An arginine on one of the target's helices anchors this site, and the starting antibody surrounds it with aromatic and acidic side chains. The target is an Xre family transcriptional regulator from Acinetobacter, possibly a single domain of it, and the binder is an antibody Fv. All structures and binding outcomes here come from a predictive model, not from measurement.

Target sequence: MLANNAARRTVINETDVALARRKAALTQEQFASILGVSKRTLESWEQGIRRPSGAAQSLIKLFILNPEFVKESLA

Starting design: VH: EVQLQESGPGLVKPSETLSLTCTVSGDSVSSRVWNWIRQPPGRALEWMGYIDSRGTAYYSLSLRSRITISRDTSKNQYSLRLSSVTAADTAMYYCALSKPGSDALLYWGQGTTVTVSS VL: DIVLTQSPSSLSASVGDRVTITCRASESFPPLVEDLMHWFQQKPGKAPKLLIYLVSSLASGVPSRFSGSGSGTDFTLTISSLQPEDFATYYCQQAGDDDDTFGQGTKLEIK

Here is the predicted structure of the unmutated complex.
């Protein structure tokens, strides 16, 4: 599968989480709901208070790569 | 080295508001995540809530109707208000700093006792 | 929402013993959330001290005789060779999705 520059990074940082949400054009509440986490958890990832799990990081990379496909697939 | 010190009245009357302040030194109150935890005498610790670096507060489910956490960046302090207190709110109160990345409670103040009694 | 139940609630042990304390969560963390399970030591009249964070990571300055493990709903704290300074109360804590909770504590006493 071909890579996006951001989606190929080894570690997802807090700006990548916010970027994924912004590219999907979702509110924090909507994005948290799709991911199955609370808004508190999503905000904690965006601020570096907590880190997303490995599975969450993979999903965030997919959102960066193709936000409309992933958003529609999980909706 | 980060240091935290709780302060406030040790005695509060039932139905009134408990107010405590945590003074932070060695770091900025606006750059970290700051918690309040309490411990009733002889019982388990209870997380009450925190305020994050953007000033957003999150509260435990059991207390969220009665609790406010706020900060004063000019004094490098953050505060706890708990309204409508009862004897069940008698406890040792701690302020504590979250460790970045894990949200673990890394540095704690020494604690201050608050008794709710008429 | 998540209740943490520690076992045992108290125990007596001798210096040199291997001690295991368990912490059981009433439900698993949501699928995409890390196991934010932490362990604390508290001596009478003192604030708690962080021992283990993120299930198994040793906090700075904590002796290597302390270790943590677990996943899902079952987590353990182990002291491989008990020392006189280890007699205290131990708490597990999960930094949860919406709410943080502590276990009820395990009091470790000298026999």
């Amino acid at each position: 599968m071909l890579a996006n520059n951001a989606a190929r990074r080894t570690v997802i940082n807090e700006t990548d989480v916010a970027l994924a949400r912004r590219k999907a054009a979702l509110t924090q509440e909507q994005f948290a709901s799709i991911l199955g986490v609370s808004k508190r958890t999503l905000e904690s990832w965006e601020q570096g208070i907590r880190r997303p799990s490995g599975a969450a990081q993979s999903l965030i990379k997919l959102f960066i790569l193709n936000p409309e496909f992933v958003k529609e697939s999980l909706a | 080295e980060v240091q935290l010190q709780e302060s406030g009245p040790g005695l509060v009357k039932p139905s009134e508001t408990l107010s405590l302040t945590c003074t932070v030194s060695g770091d900025s109150v606006s750059s970290r995540v700051w918690n309040w935890i309490r411990q009733p005498p002889g019982r388990a610790l209870e997380w009450m809530g925190y305020i994050d670096s953007r000033g957003t507060a999150y509260y435990s489910l059991s207390l969220r109707s009665r609790i406010t956490i706020s900060r004063d960046t000019s004094k490098n302090q953050y505060s706890l208000r708990l309204s409508s207190v009862t004897a069940a709110d008698t406890a040792m109160y701690y302020c504590a700093l979250s460790k970045p990345g894990s949200d673990a409670l890394l540095y704690w103040g020494q604690g201050t006792t608050v008794t709710v009694s008429s | 929402d998540i209740v943490l139940t520690q076992s045992p609630s108290s125990l007596s042990a001798s210096v040199g013993d291997r001690v295991t304390i368990t912490c059981r969560a009433s439900e698993s963390f949501p699928p995409l959330v890390e196991d934010l399970m932490h362990w604390f030591q508290q001596k009478p009249g003192k604030a708690p001290k962080l021992l283990i964070y993120l299930v198994s990571s040793l906090a700075s300055g904590v002796p290597s005789r302390f270790s943590g493990s677990g996943s899902g709903t079952d987590f353990t704290l182990t002291i491989s060779s008990l020392q006189p300074e280890d007699f205290a109360t131990y708490y597990c804590q999960q930094a949860g999705d919406d709410d943080d909770t502590f276990g009820q504590g395990t009091k470790l006493e000298i026999k």

H: and L: mark the binder's heavy and light chains, and unprefixed residues belong to the target. Numbering is sequential along each chain and follows no antibody scheme. Each candidate is made from, and compared with, the current lead, initially the starting design.

The first candidate combines H:D103→V with L:L32→Q and comes out far behind in the prediction. In the current lead, H:D103 in CDR-H3 forms salt bridges with R40 and R50, while L:L32 in CDR-L1 rests against L35, A55 and A56. The candidate has no reliable pose. Removing the charge or putting an amide on a nonpolar patch could each be responsible.

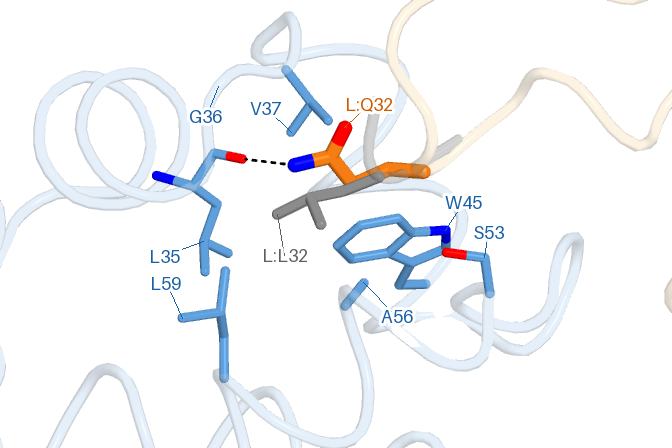
L:L32→Q near L35, A56 and L59, with the old side chain in gray, the new one in orange and target residues in blue. Here and below, any dashes link polar atoms that lie close in one sampled model; the text goes by what most predictions agree on, which may be fewer bonds.

L:D97→H, in CDR-L3, comes out behind in the prediction. The aspartate lies against V37 and S38 and hydrogen-bonds with S38 and T41, whereas the histidine only grazes R40 and R50. Across the interface, H:D52 loses hold of Q47. A compact carboxylate probably suits these hydroxyl and backbone groups better than a ring does.

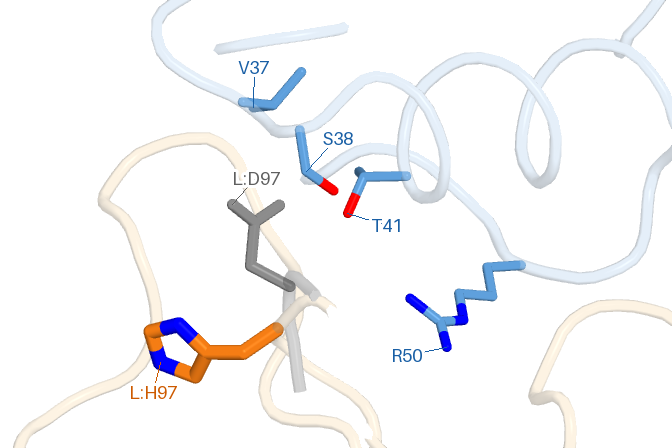
L:D97→H beside V37, S38, T41 and R50.

With H:S102→G, L:G96→E and L:D97→E together, the design comes out far behind in the prediction and yields no dependable complex. The original residues bond through their backbones: H:S102 to I49, L:G96 to R50, and L:D97 to S38 and T41. The glutamates may crowd CDR-L3, or the glycine may loosen CDR-H3, but these effects cannot be separated.

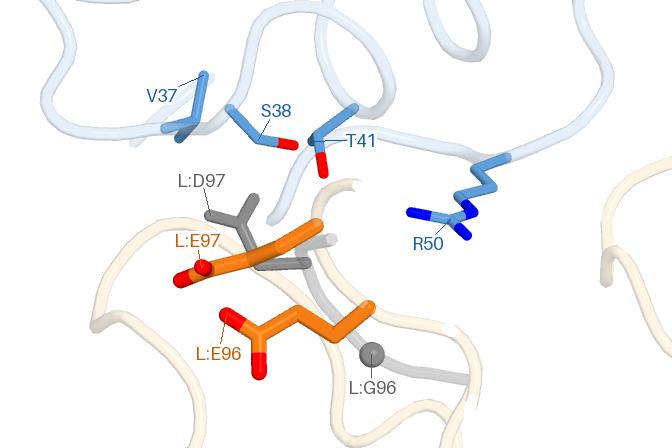
L:D97→E and L:G96→E near V37, S38, T41 and R50.

A candidate carrying L:L32→V, L:D98→S and L:D99→R also comes out far behind in the prediction, with its placement uncertain. Valine has less reach toward the patch around A55 and A56. L:D98 touches S38 and R40, and L:D99 lies just within range of R40, so making this stretch more positive may repel that arginine.

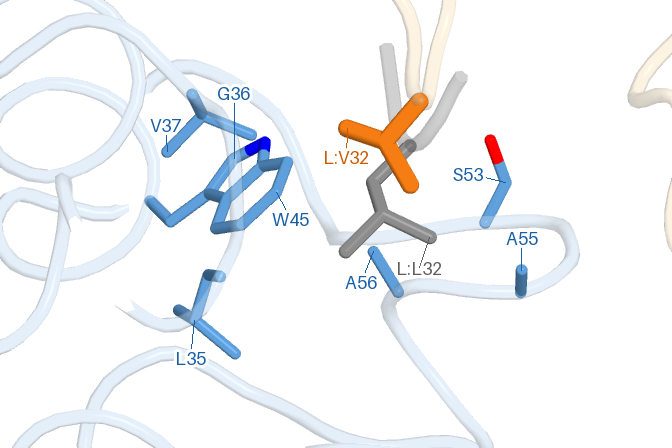
L:L32→V near L35, V37, A55 and A56.

H:P100→R, in CDR-H3, comes out ahead in the prediction and becomes the current lead. Proline only brushes G48 and I49. Arginine forms a salt bridge with E14, hydrogen-bonds to the Q47 backbone and lies against G48. The benefit plausibly comes from a long polar side chain reaching the target, or from lifting proline's constraint on the loop.

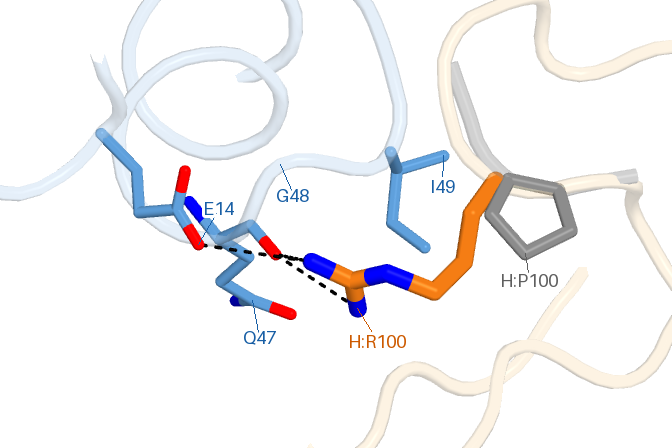
H:P100→R with E14, Q47, G48 and I49.

The prediction puts H:V33→Y level with the current lead, which stays. In CDR-H1, valine touches I49, and tyrosine extends that contact to S44 and Q47. Meanwhile the L:D97 backbone loses its hydrogen bond to T41. There is evidently room for a ring, but no net reward.

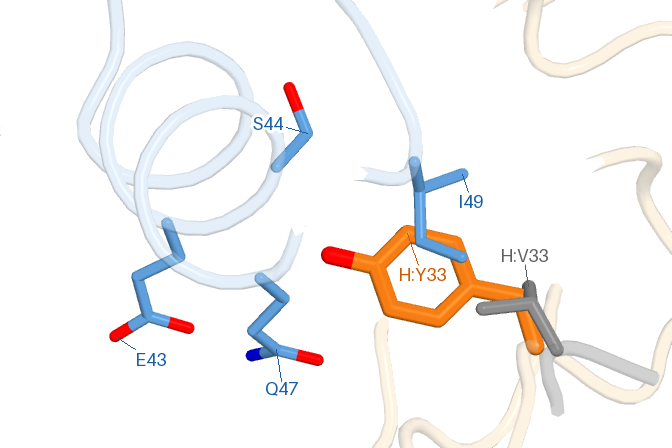
H:V33→Y beside S44, Q47 and I49.

Together, H:D52→T and L:P30→H come out ahead in the prediction, and both are carried forward. In CDR-H2, aspartate bonds to Q47 but sits close to the like charge of E43. Threonine hydrogen-bonds to E43 instead, which probably relieves a repulsion. In CDR-L1, histidine bonds to the backbone of G36, which proline hardly reaches. H:Y58 also picks up K39, and the L:P31 backbone bonds to S53. This candidate alone cannot divide the credit.

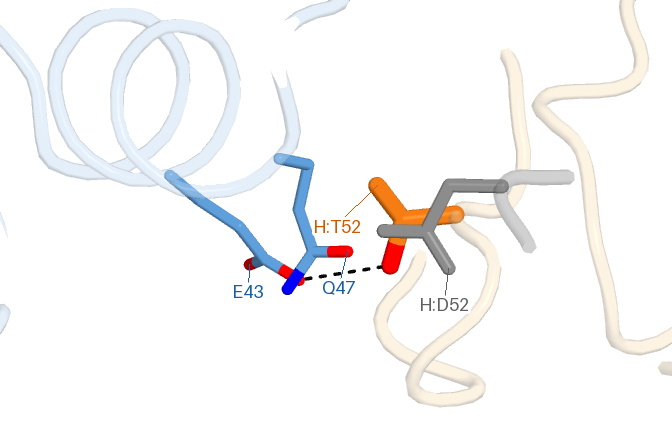
H:D52→T next to E43 and Q47.

The combination of H:V33→A, H:S53→L and L:V33→M comes out ahead in the prediction and takes over as the current lead. H:A33 still touches I49. H:L53 trades serine's side-chain hydrogen bond to Q47 for a backbone one and covers Q47 and I49. L:M33 settles against T41, which valine scarcely meets. H:T56 now bonds to E43, while H:R100 leaves Q47 and G48. Closer packing may explain the gain, though no substitution is tested alone.

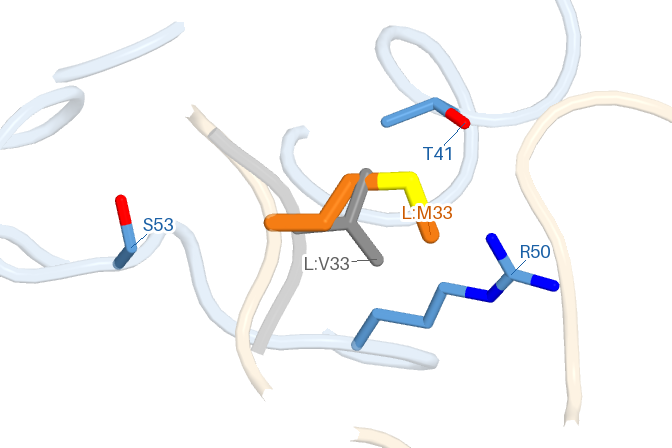
L:V33→M near T41, R50 and S53.

On its own, H:T52→R comes out behind in the prediction. Arginine replaces threonine's hydrogen bond to E43 with a salt bridge and also bonds to Q47. However, H:T56 loses E43 and the H:L53 backbone loses its bond to Q47. The bulky guanidinium group may disturb its neighbours more than the charge pairing repays.

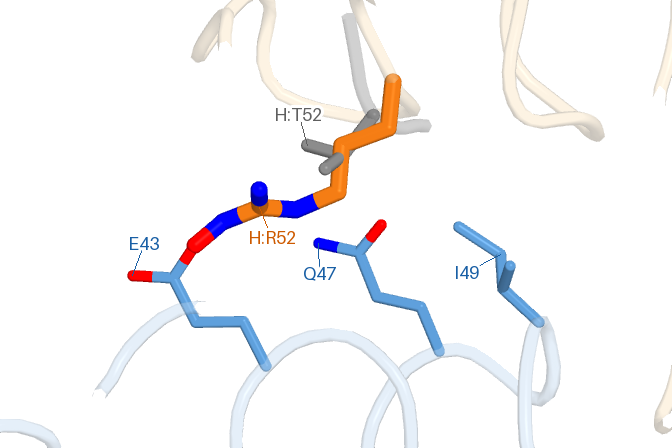
H:T52→R among E43, Q47 and I49.

Combining H:R54→K, H:S102→E and L:D97→H leaves the design behind in the prediction. H:K54 keeps arginine's contacts with Q47, and H:E102 keeps the backbone pairing with I49 while adding a salt bridge to R51. L:H97 stays on V37, S38 and T41 this time, but with a thinner hydrogen-bond network, and H:L53 no longer packs against Q47 and I49. The histidine is a likely contributor, since it also trails when introduced alone.

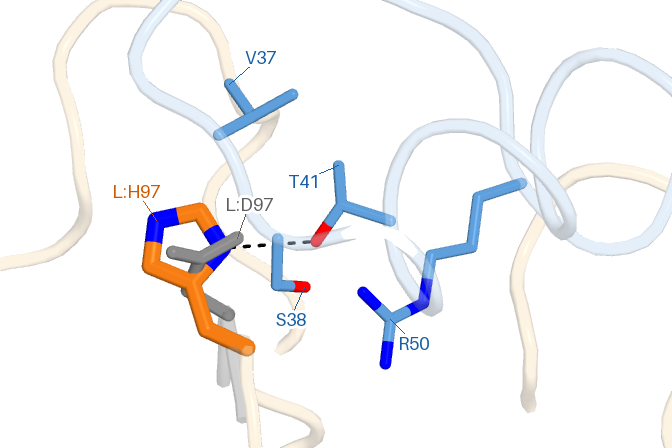
L:D97→H with V37, S38, T41 and R50.

H:L53→Q with L:L36→A comes out even in the prediction and is not kept. Glutamine covers Q47 and I49 much as leucine does and bonds to the Q47 backbone. In CDR-L1, alanine gives up leucine's contact with R50. H:T56 lets go of E43, but H:R54 reaches Q28 and L:E34 pairs with R51, so gains and losses may cancel.

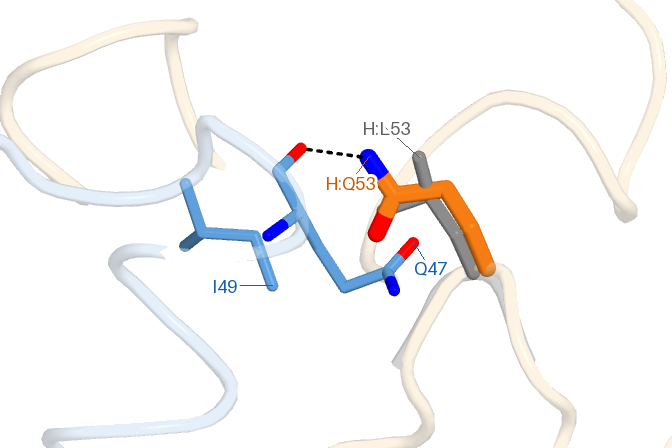
H:L53→Q beside Q47 and I49.

For H:L53→I, H:G101→K and L:L32→M together, the prediction is about level, and the current lead stands. Isoleucine loses most of leucine's contact with Q47 and I49. H:K101 retains glycine's backbone pairing with G48, I49 and R51 and lays its side chain against R51. L:M32 holds V37, A55, A56 and the bonds to S53, but not L35 or L59. Another long hydrophobic residue appears acceptable there.

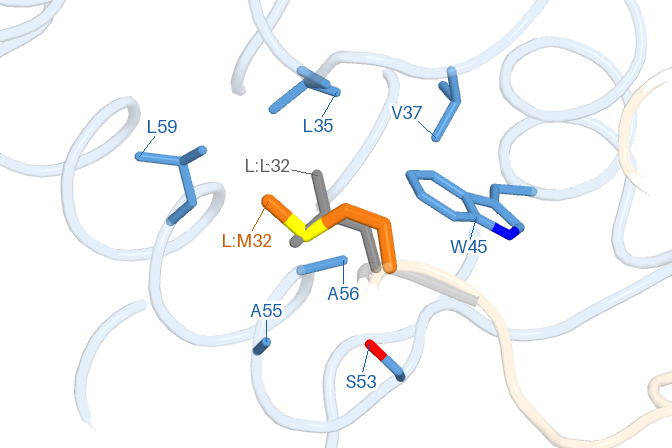
L:L32→M near L35, V37, A55, A56 and L59.

A candidate with H:G101→S, L:L36→F and L:D99→E ties with the current lead in the prediction and is set aside. Serine preserves the backbone pairing, phenylalanine lies on R50 as leucine does, and glutamate remains at the fringe of R40. H:S102 loses its bond to I49, while L:E34 gains a salt bridge to R51. The H:101 contact seems to rely on the main chain and need not be glycine.

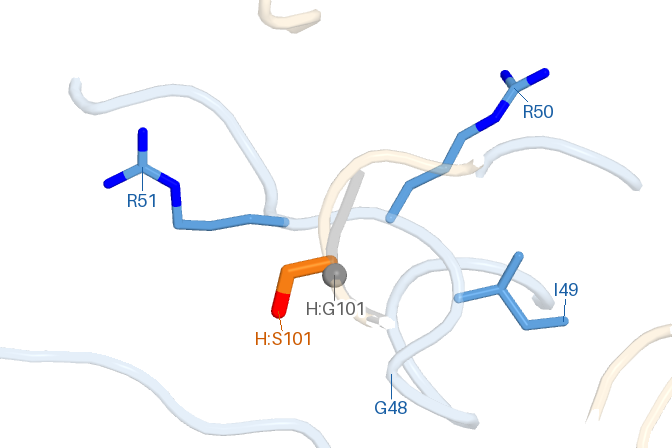
H:G101→S along G48, I49, R50 and R51.

H:S98→V, L:L32→F and L:D99→S likewise come out level in the prediction and are not adopted. H:98 and L:99 remain peripheral, near I49 and R40 respectively. L:F32 occupies much the same patch as leucine, gaining W45 and losing V37, while L:M33 slips off T41. The patch apparently accommodates an aromatic ring too.

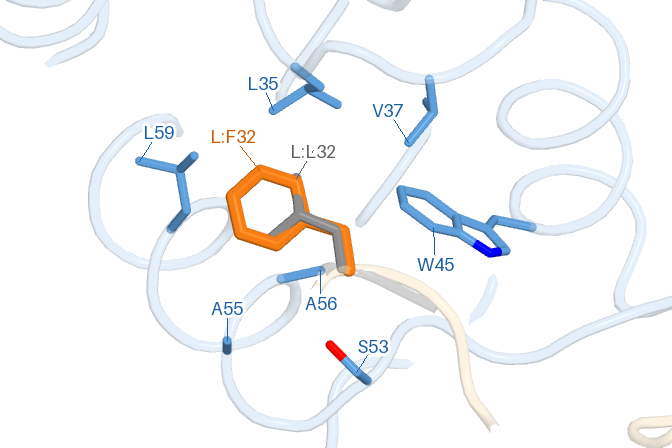
L:L32→F among L35, W45, A55, A56 and L59.

The pair H:D103→Y and L:D98→E comes out behind in the prediction. Tyrosine keeps the contacts with I49 but forfeits the salt bridges to R40 and R50. Glutamate maintains the backbone bond to R40 and adds contact with S38. H:T52 also loses E43. The missing charge between the arginines is the likelier cause, though it is not isolated.

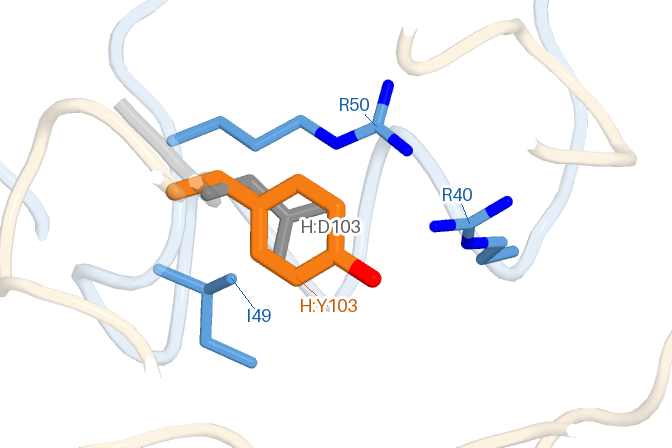
H:D103→Y near R40, I49 and R50.

Restoring proline with L:H30→P comes out level in the prediction, and histidine stays. The bond to the G36 backbone and the packing against V37 fade, as does the bond from L:P31 to S53. Since this costs little, H:D52→T probably supplies most of the earlier joint gain, although the surrounding sequence has since changed.

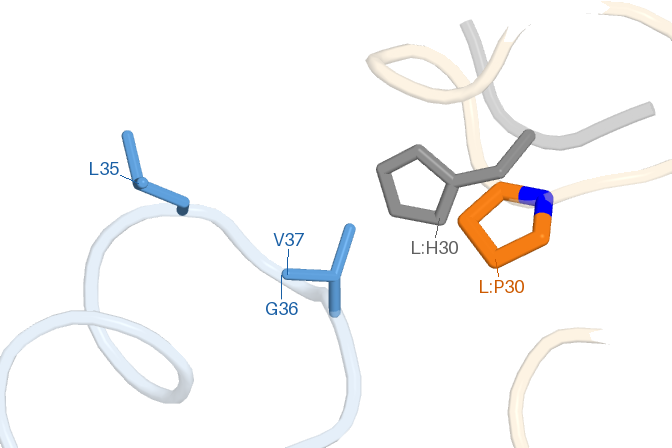
L:H30→P beside L35, G36 and V37.

With H:T52→K and H:L53→P, the prediction shows no clear change, and the current lead remains. Lysine forms a salt bridge with E43, and proline covers Q47 and I49 without leucine's backbone bond. H:T56 loses E43 and H:Y58 loses its bond to K39, while H:R54 reaches the E46 backbone. As with arginine, a positive charge at H:52 appears to displace other contacts.

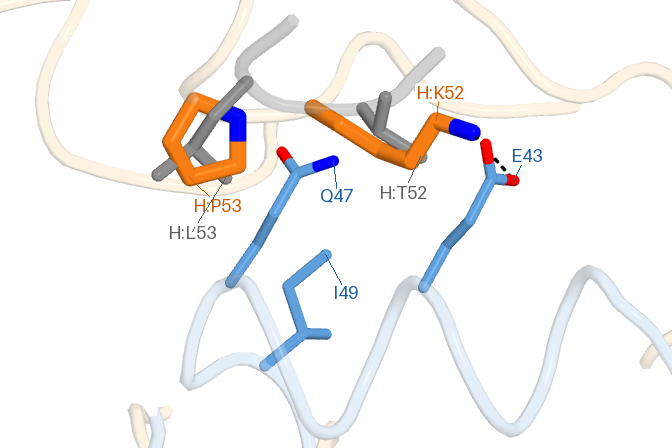
H:T52→K and H:L53→P with E43, Q47 and I49.

H:R100→Q comes out on a par with the current lead in the prediction, so arginine is retained. Glutamine gives up the salt bridge with E14 and hydrogen-bonds to the Q47 backbone. That salt bridge therefore seems dispensable when another polar contact takes its place.

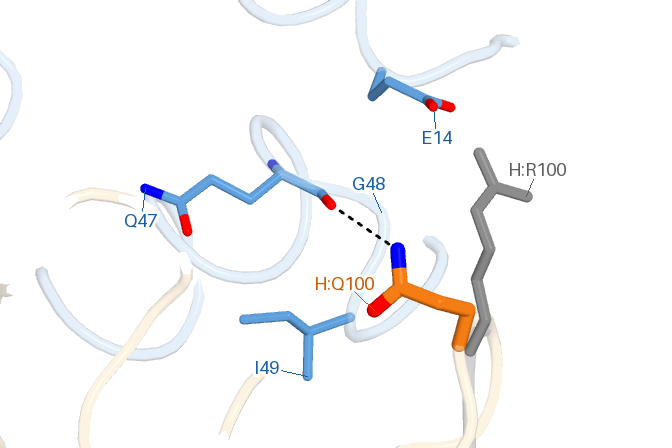
H:R100→Q near E14, Q47, G48 and I49.

The best design overall carries H:V33→A, H:D52→T, H:S53→L, H:P100→R, L:P30→H and L:V33→M. It comes out far ahead of the starting design in the prediction, with a confidently modelled interface.

Final design: VH: EVQLQESGPGLVKPSETLSLTCTVSGDSVSSRAWNWIRQPPGRALEWMGYITLRGTAYYSLSLRSRITISRDTSKNQYSLRLSSVTAADTAMYYCALSKRGSDALLYWGQGTTVTVSS VL: DIVLTQSPSSLSASVGDRVTITCRASESFHPLMEDLMHWFQQKPGKAPKLLIYLVSSLASGVPSRFSGSGSGTDFTLTISSLQPEDFATYYCQQAGDDDDTFGQGTKLEIK

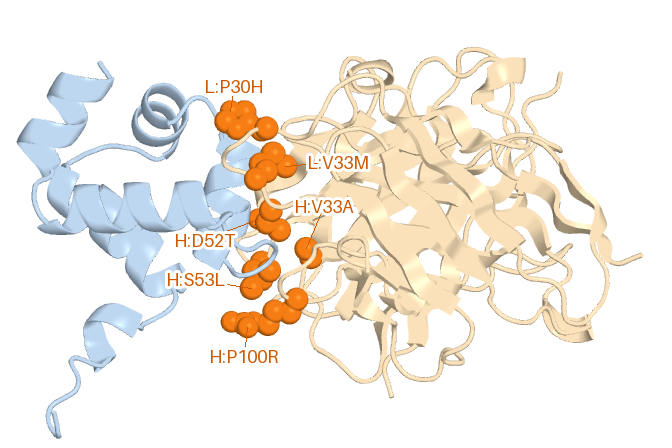
The whole final complex, with the target in pale blue, the binder in pale orange and side chains that differ from the start as orange spheres.

The predictions favor an acidic centre facing R40 and R50, supplied by H:D103 and L:D100, with H:W47, H:Y50 and H:Y58 packed around R40. They favor aspartate at L:97 for S38 and T41, and a sizeable hydrophobic residue at L:32 for the patch around A55 and A56, where leucine, methionine and phenylalanine all serve. The backbone of H:101 to H:103 pairs with the target loop from G48 to R51, with latitude in the side chain at H:101. Opposite E43, a small neutral hydrogen-bonding residue suits H:52, and a long polar one suits H:100. L:30 tolerates either histidine or proline.

The predictions argue against histidine at L:97, arginine at H:52 and, less directly, aspartate at H:52. Removing the charge at H:103, placing glutamine or valine at L:32, and adding bulk or positive charge to CDR-L3 also look risky, although that evidence comes from combined substitutions.